Reading a minibinder interface on a TY-Chap domain

The starting design is a 67-residue minibinder modeled against a TY-Chap central domain-containing protein from Bacteroidota.

Target: MENLNFYYRMVEECISRLGVDPVSTRGQEEGQWSLVKGSAKVWLDLWNIEKEGRAYFQVLSPVLKVTDVAPDRKAELCEELLKINHSLYGVAFTIYNDFVWIKVIREASGMDSNEAMAMISRVGTYSDEYDDFLKNKYLPPQPPSAAPTPPPAS

Starting design: QFRVPSLSDKAEAVKELYDIILTEEDKKKLKELAKTAPKEEVIIESAKLIRARAFKNDKEEYELLLQ

The binder's N-terminal loop runs along the target strand containing Val36. Its first helix lies against target Lys41, Trp43 and Phe99, and its third crosses the sheet around target Asp45 and Trp47. All structures here are computed, so every effect on binding is a prediction rather than a measurement.

Each step alters the template, the best design so far. Residues are the binder's unless marked as the target's.

1. Problem: Is predicted binding gained or reduced with p.Glu12Asp? Solution: Neither; it is about unchanged. The shorter acid in helix 1 gives up the salt bridge to target Lys41, which suggests that bridge is dispensable. The template stays.

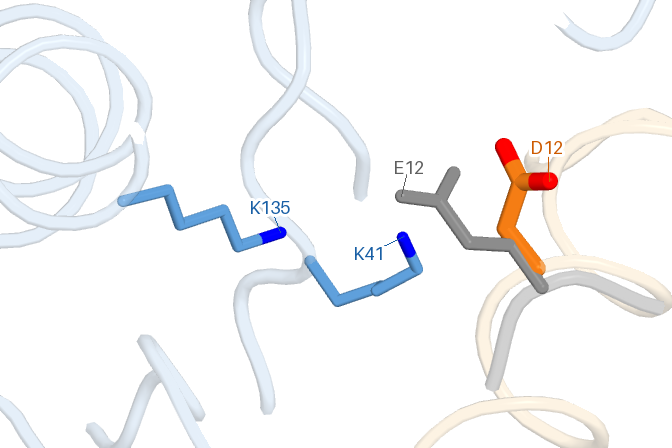
p.Glu12Asp near target Lys41 and Lys135, with the old side chain gray, the new one orange and target residues blue. These views use one predicted model apiece and draw its polar contacts as dashes; the discussion ignores those that don't recur across predictions.

2. Problem: What is the expected binding outcome of p.Arg3Pro + p.Pro5Leu? Solution: Probably greatly diminished binding, so the template stays. Pro3 keeps backbone pairing with target Val36 but loses the hydrogen bond to target Gly38, while Leu5 retains its predecessor's contacts. These small differences hardly explain the drop; moving the rigid proline may distort the loop.

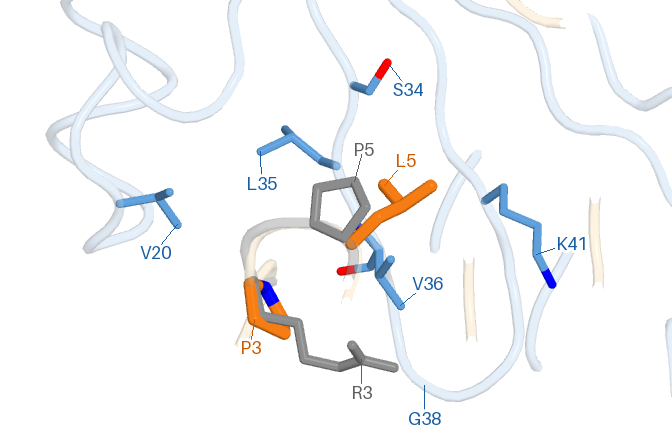
p.Arg3Pro + p.Pro5Leu beside target Ser34, Leu35, Val36 and Gly38.

3. Problem: So if I introduce p.Lys59Trp + p.Tyr62Val, does modeled binding go down? Solution: No, it holds about steady. In helix 3, Trp59 leaves target Trp47 and only grazes target Ile49, while Val62 loses the tyrosine's hold on target Lys103 and Ile105. The contacts leave this tolerance unexplained. The template stays.

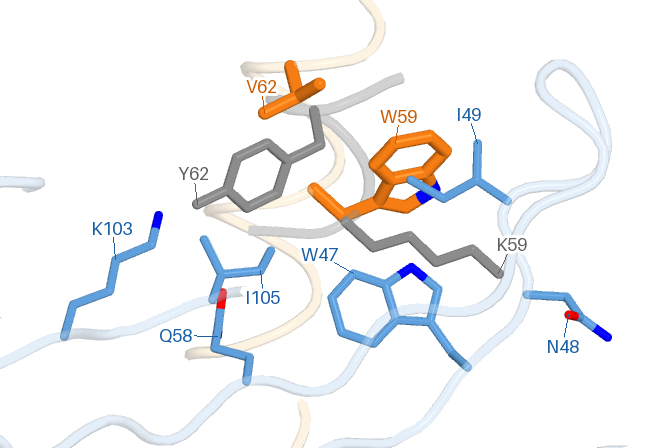
p.Lys59Trp + p.Tyr62Val near target Trp47, Ile49, Lys103 and Ile105.

4. Problem: I only have budget for variants predicted to improve binding. Does p.Arg51His qualify? Solution: It qualifies; binding goes up, and this becomes the template. Histidine trades arginine's salt bridge with target Asp45 for a hydrogen bond and rests against target Gln32, Trp33 and Trp43. Other hydrogen bonds disappear, but Ile50 now meets target Trp43 and Ala52 meets target Gln28. The compact ring may let helix 3 sit closer.

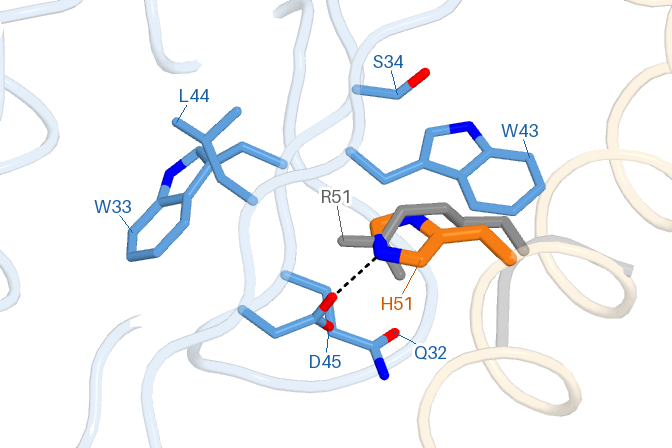
p.Arg51His among target Gln32, Trp33, Trp43 and Asp45.

5. Problem: How does p.Phe2Leu + p.Arg3Tyr change predicted binding? Solution: It erodes binding, and the template stays. Tyr3 preserves arginine's contacts, but Leu2 keeps only target Leu18 and Lys37, losing target Leu35, Ile120, Ser121 and Gly124. An underfilled hydrophobic pocket is the likely, though not isolated, cause.

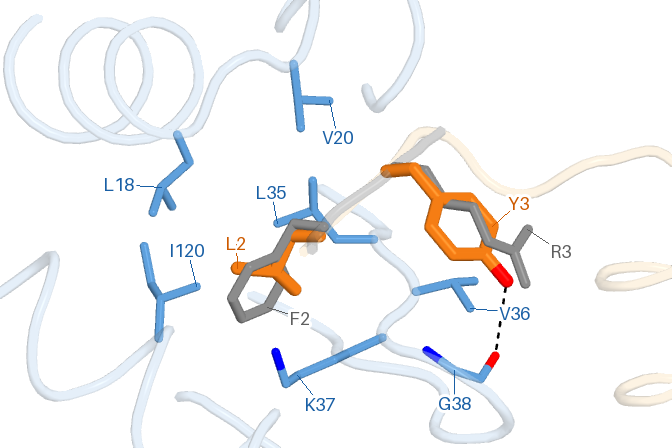
p.Phe2Leu + p.Arg3Tyr near target Leu18, Leu35, Lys37 and Ile120.

6. Problem: Does modeled binding survive p.Asp9Ala + p.Glu16Arg intact? Solution: No, it weakens. Ala9 largely withdraws from target Val36. Arg16 reaches target Phe99 and the backbone of target Val63, but replaces a salt bridge to target Lys135 with a like charge. Repulsion may contribute. The template stays.

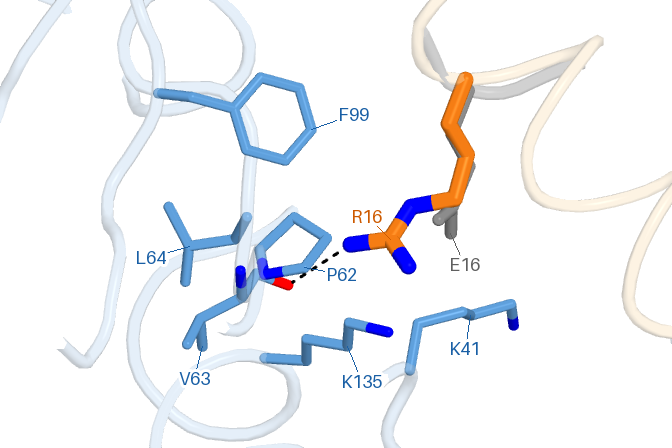
p.Glu16Arg near target Val63, Phe99 and Lys135.

7. Problem: Is predicted binding gained or reduced with p.Ile20Pro + p.His51Arg? Solution: Reduced, so the template stays. Pro20, a poor fit for a helix, keeps target Phe99 but loses target Lys65 and Asn97. Arg51 restores the bridge to target Asp45, while Ile50 and Ala52 lose their new contacts. Either substitution could be responsible.

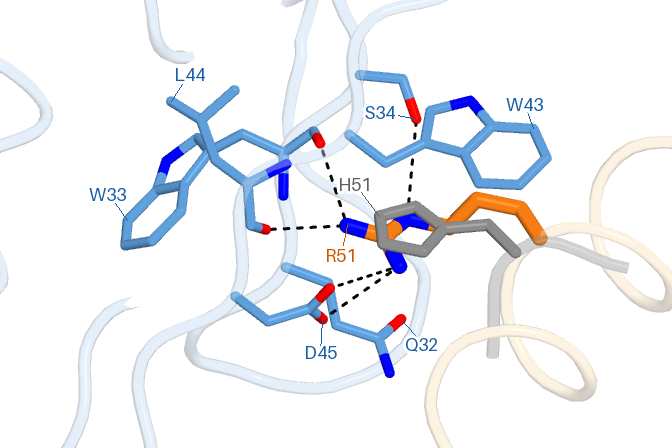
p.His51Arg among target Gln32, Trp33, Trp43 and Asp45.

8. Problem: What is the expected binding outcome of p.Phe55Ser + p.Glu61Gln? Solution: Probably improved binding, and the pair enters the template. Where phenylalanine merely leaned on target Asp45 and Trp47, serine hydrogen-bonds to both. Gln61 loosens its contact with target Tyr96. A small hydroxyl plausibly suits the polar site better, although the substitutions share the credit.

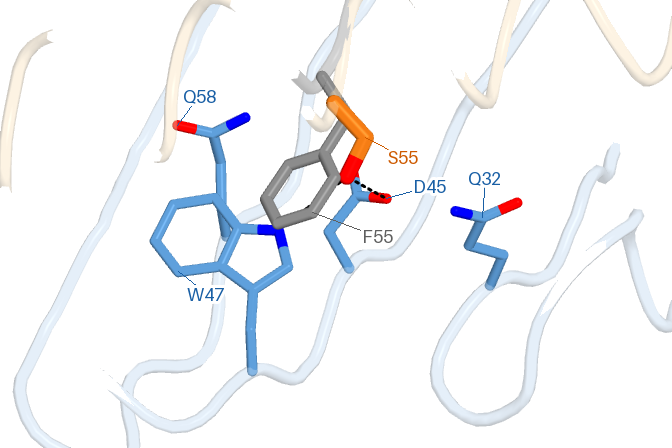
p.Phe55Ser beside target Asp45 and Trp47.

9. Problem: So if I introduce p.Glu12Ser, does modeled binding go down? Solution: No, it stays about level. Serine hydrogen-bonds to target Lys41, and Glu16 takes over the salt bridge. Again, position 12 seems not to need glutamate. The template stays.

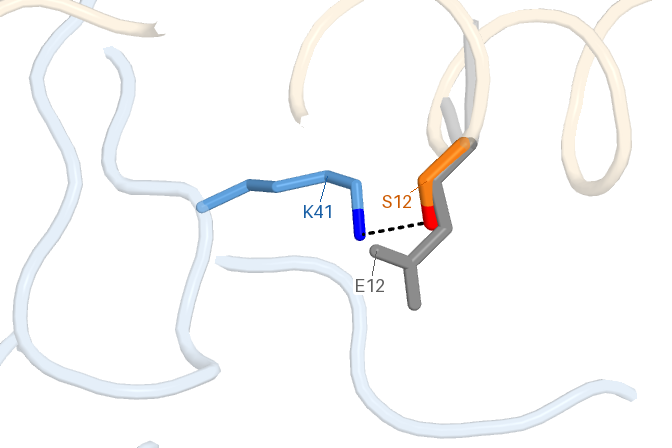
p.Glu12Ser beside target Lys41.

10. Problem: My budget covers only predicted improvements. Does p.Glu16Tyr + p.Glu63Lys qualify? Solution: It doesn't; binding goes down. Tyr16 loses the bridge to target Lys135 and only brushes target Phe99, Lys63 leaves target Ile49, and Ser55 loses its bond to target Trp47. The acid at 16 may matter, but again it is not changed alone. The template stays.

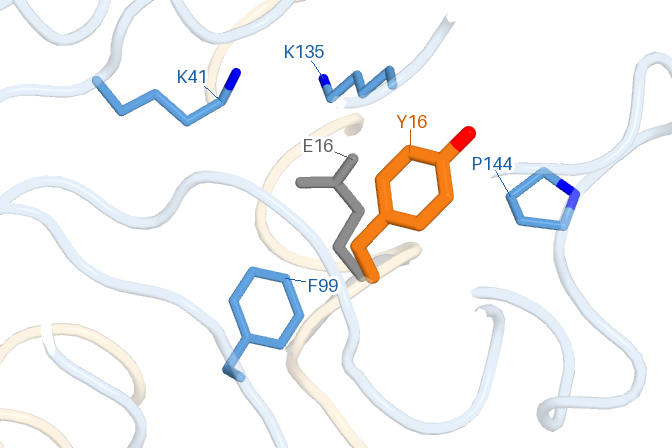
p.Glu16Tyr near target Phe99 and Lys135.

11. Problem: Briefly, how does p.Asp9Val change predicted binding? Solution: It leaves binding much as is. Valine keeps target Val36 and adds contact with target Lys41, which Glu16 now bridges. Position 9 apparently needs no charge. The template stays.

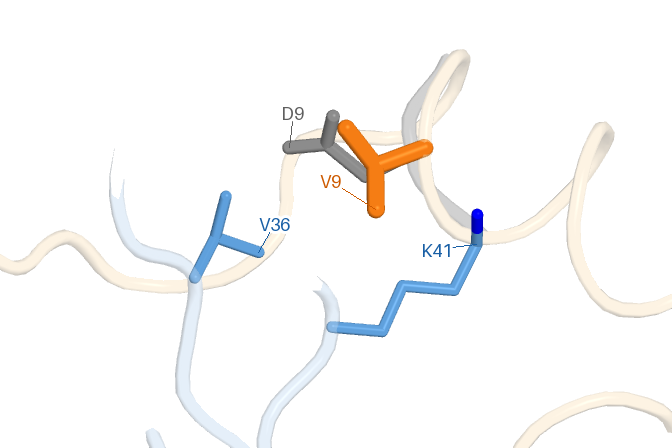
p.Asp9Val beside target Val36 and Lys41.

12. Problem: Does modeled binding survive p.Arg3Asn intact? Solution: Yes, essentially intact. Asparagine loses the packing against target Val36 and the bond to target Gly38, yet backbone pairing persists. Losing that Gly38 bond therefore seems insufficient to explain step 2. The template stays.

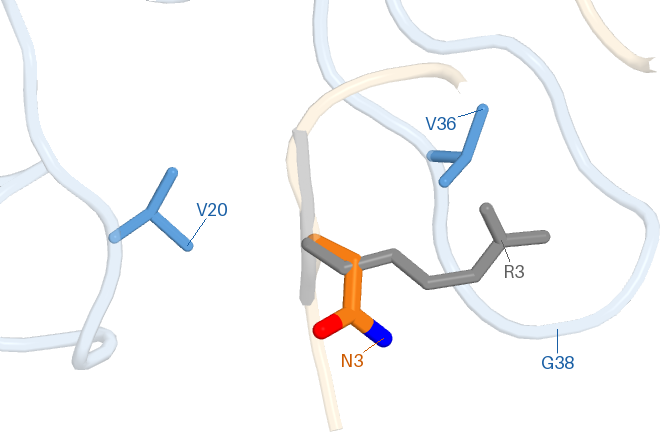
p.Arg3Asn near target Val36 and Gly38.

13. Problem: Is predicted binding gained or reduced with p.Gln1Ser + p.Asp9Trp? Solution: Reduced, and the template stays. Position 1 remains peripheral. Trp9 touches target Val36 and Ser39, while Glu16 switches from target Lys135 to Lys41. Since valine is tolerated, tryptophan's bulk may be displacing helix 1.

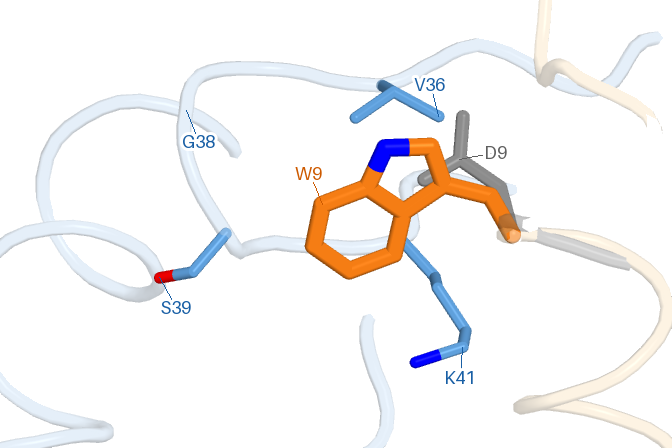
p.Asp9Trp near target Val36, Ser39 and Lys41.

14. Problem: What is the expected binding outcome of p.His51Arg + p.Ser55Phe? Solution: Probably greatly diminished binding. Arg51 regains its polar network, but Phe55 cannot supply serine's hydrogen bonds. Ile50 and Ala52 lose contact, and Asp58 loses a salt bridge to target Lys103. Gln61 is still present, which points to the compact pair as the main source of the earlier gains. The template stays.

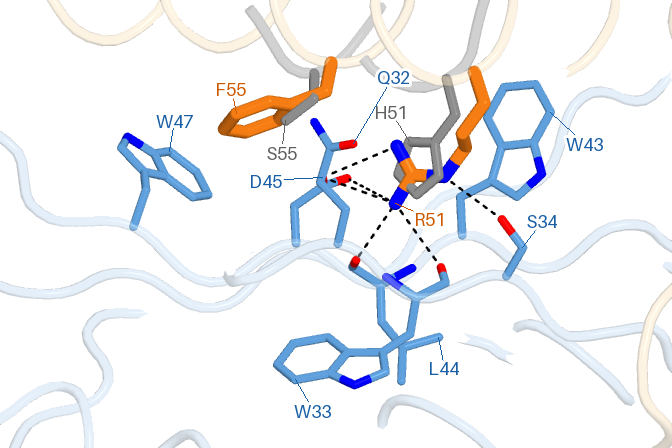
p.His51Arg + p.Ser55Phe near target Trp43, Asp45 and Trp47.

15. Problem: So if I introduce p.Leu49Met, does modeled binding go down? Solution: No, it holds about steady. Both side chains only skim target Gln28 from helix 3, so little seems at stake. The template stays.

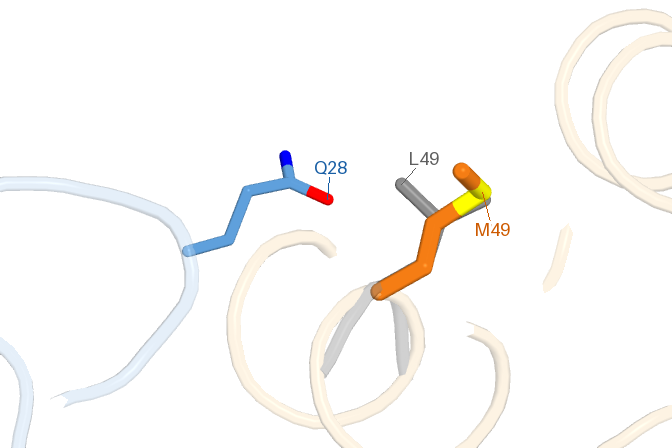
p.Leu49Met near target Gln28.

16. Problem: I can afford only predicted improvements. Does p.Leu66Phe qualify? Solution: It doesn't; binding is roughly flat. At the end of helix 3, phenylalanine meets the same target Ile49, Glu52 and Tyr56 as leucine, so the ring apparently adds little. The template stays.

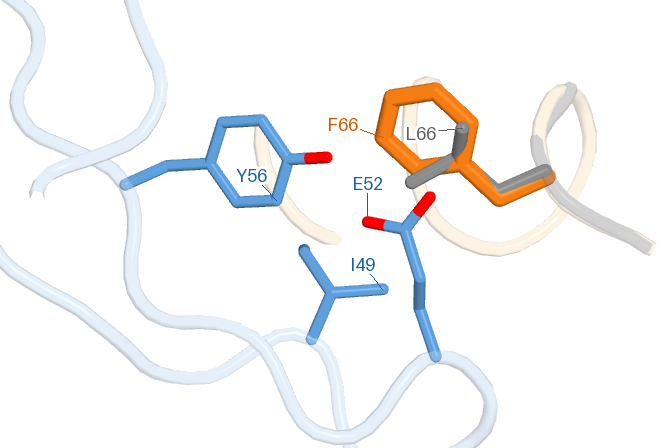
p.Leu66Phe beside target Ile49, Glu52 and Tyr56.

17. Problem: In short, how does p.Lys48Arg change predicted binding? Solution: It leaves binding about the same. Arginine keeps target Gln28 and adds a hydrogen bond to the backbone of target Arg26, a loop contact that may compete with water. The template stays.

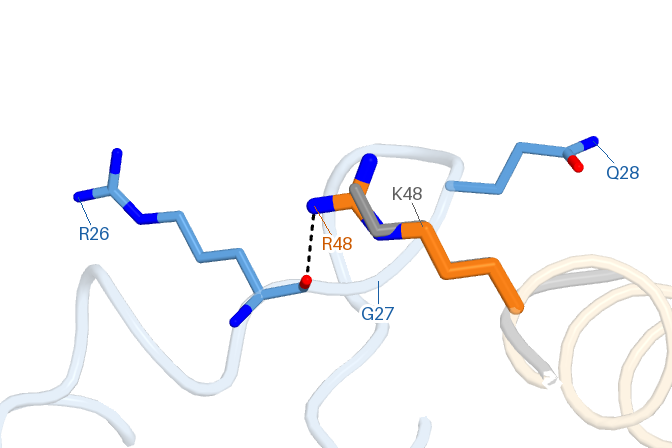
p.Lys48Arg near target Arg26 and Gln28.

18. Problem: Does modeled binding survive p.Leu49Ala intact? Solution: Yes, essentially intact. Alanine, like leucine and methionine, is at most marginally in contact with target Gln28, suggesting that size matters little here. The template stays.

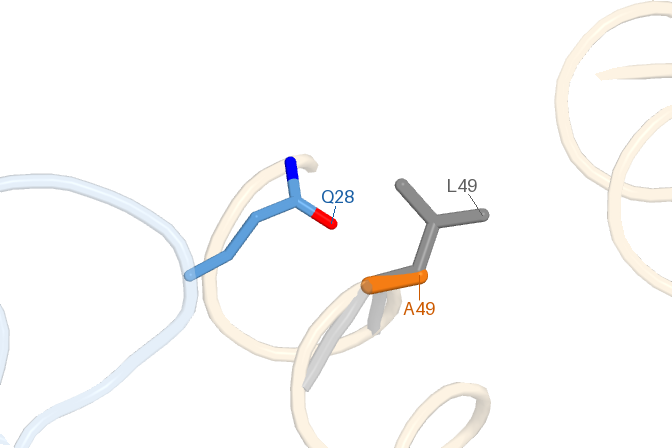
p.Leu49Ala near target Gln28.

The best design carries p.Arg51His + p.Phe55Ser + p.Glu61Gln. It is predicted to bind far better than the start, with a confidently modeled interface.

Final design: QFRVPSLSDKAEAVKELYDIILTEEDKKKLKELAKTAPKEEVIIESAKLIHARASKNDKEQYELLLQ

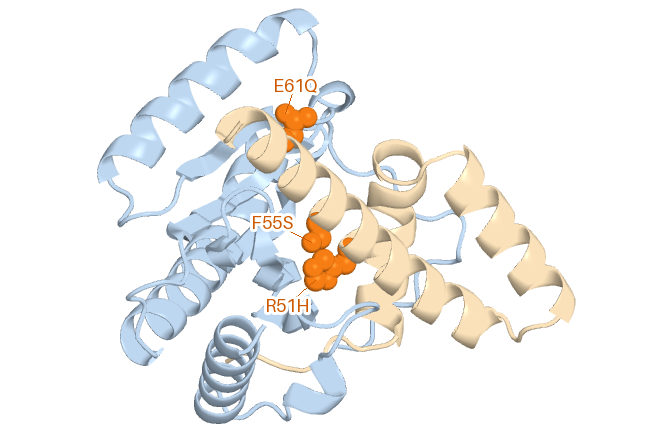
The final complex, with the target pale blue, the binder pale orange and side chains differing from the start as orange spheres.

For this target, the predictions favor compact hydrogen-bonding side chains on helix 3: histidine at 51 and serine at 55, both engaging target Asp45, with Ile50 and Ala54 against target Trp43. In the loop, they favor a large aromatic at 2, Pro5, and backbone pairing from position 3 to target Val36. In helix 1, they favor an acid at 16 facing target Lys135 and retaining Leu17 and Ile20 against target Phe99. Evidence for positions 2, 5, 16 and 20 comes only from paired substitutions, and Leu17, Ile50 and Ala54 are never varied.

Positions 12, 48, 49 and 66 accept the replacements tried without predicted gain. The models argue against arginine at 51, especially with phenylalanine at 55, and more tentatively against proline at 3 or 20, tryptophan at 9 and a positive charge at 16.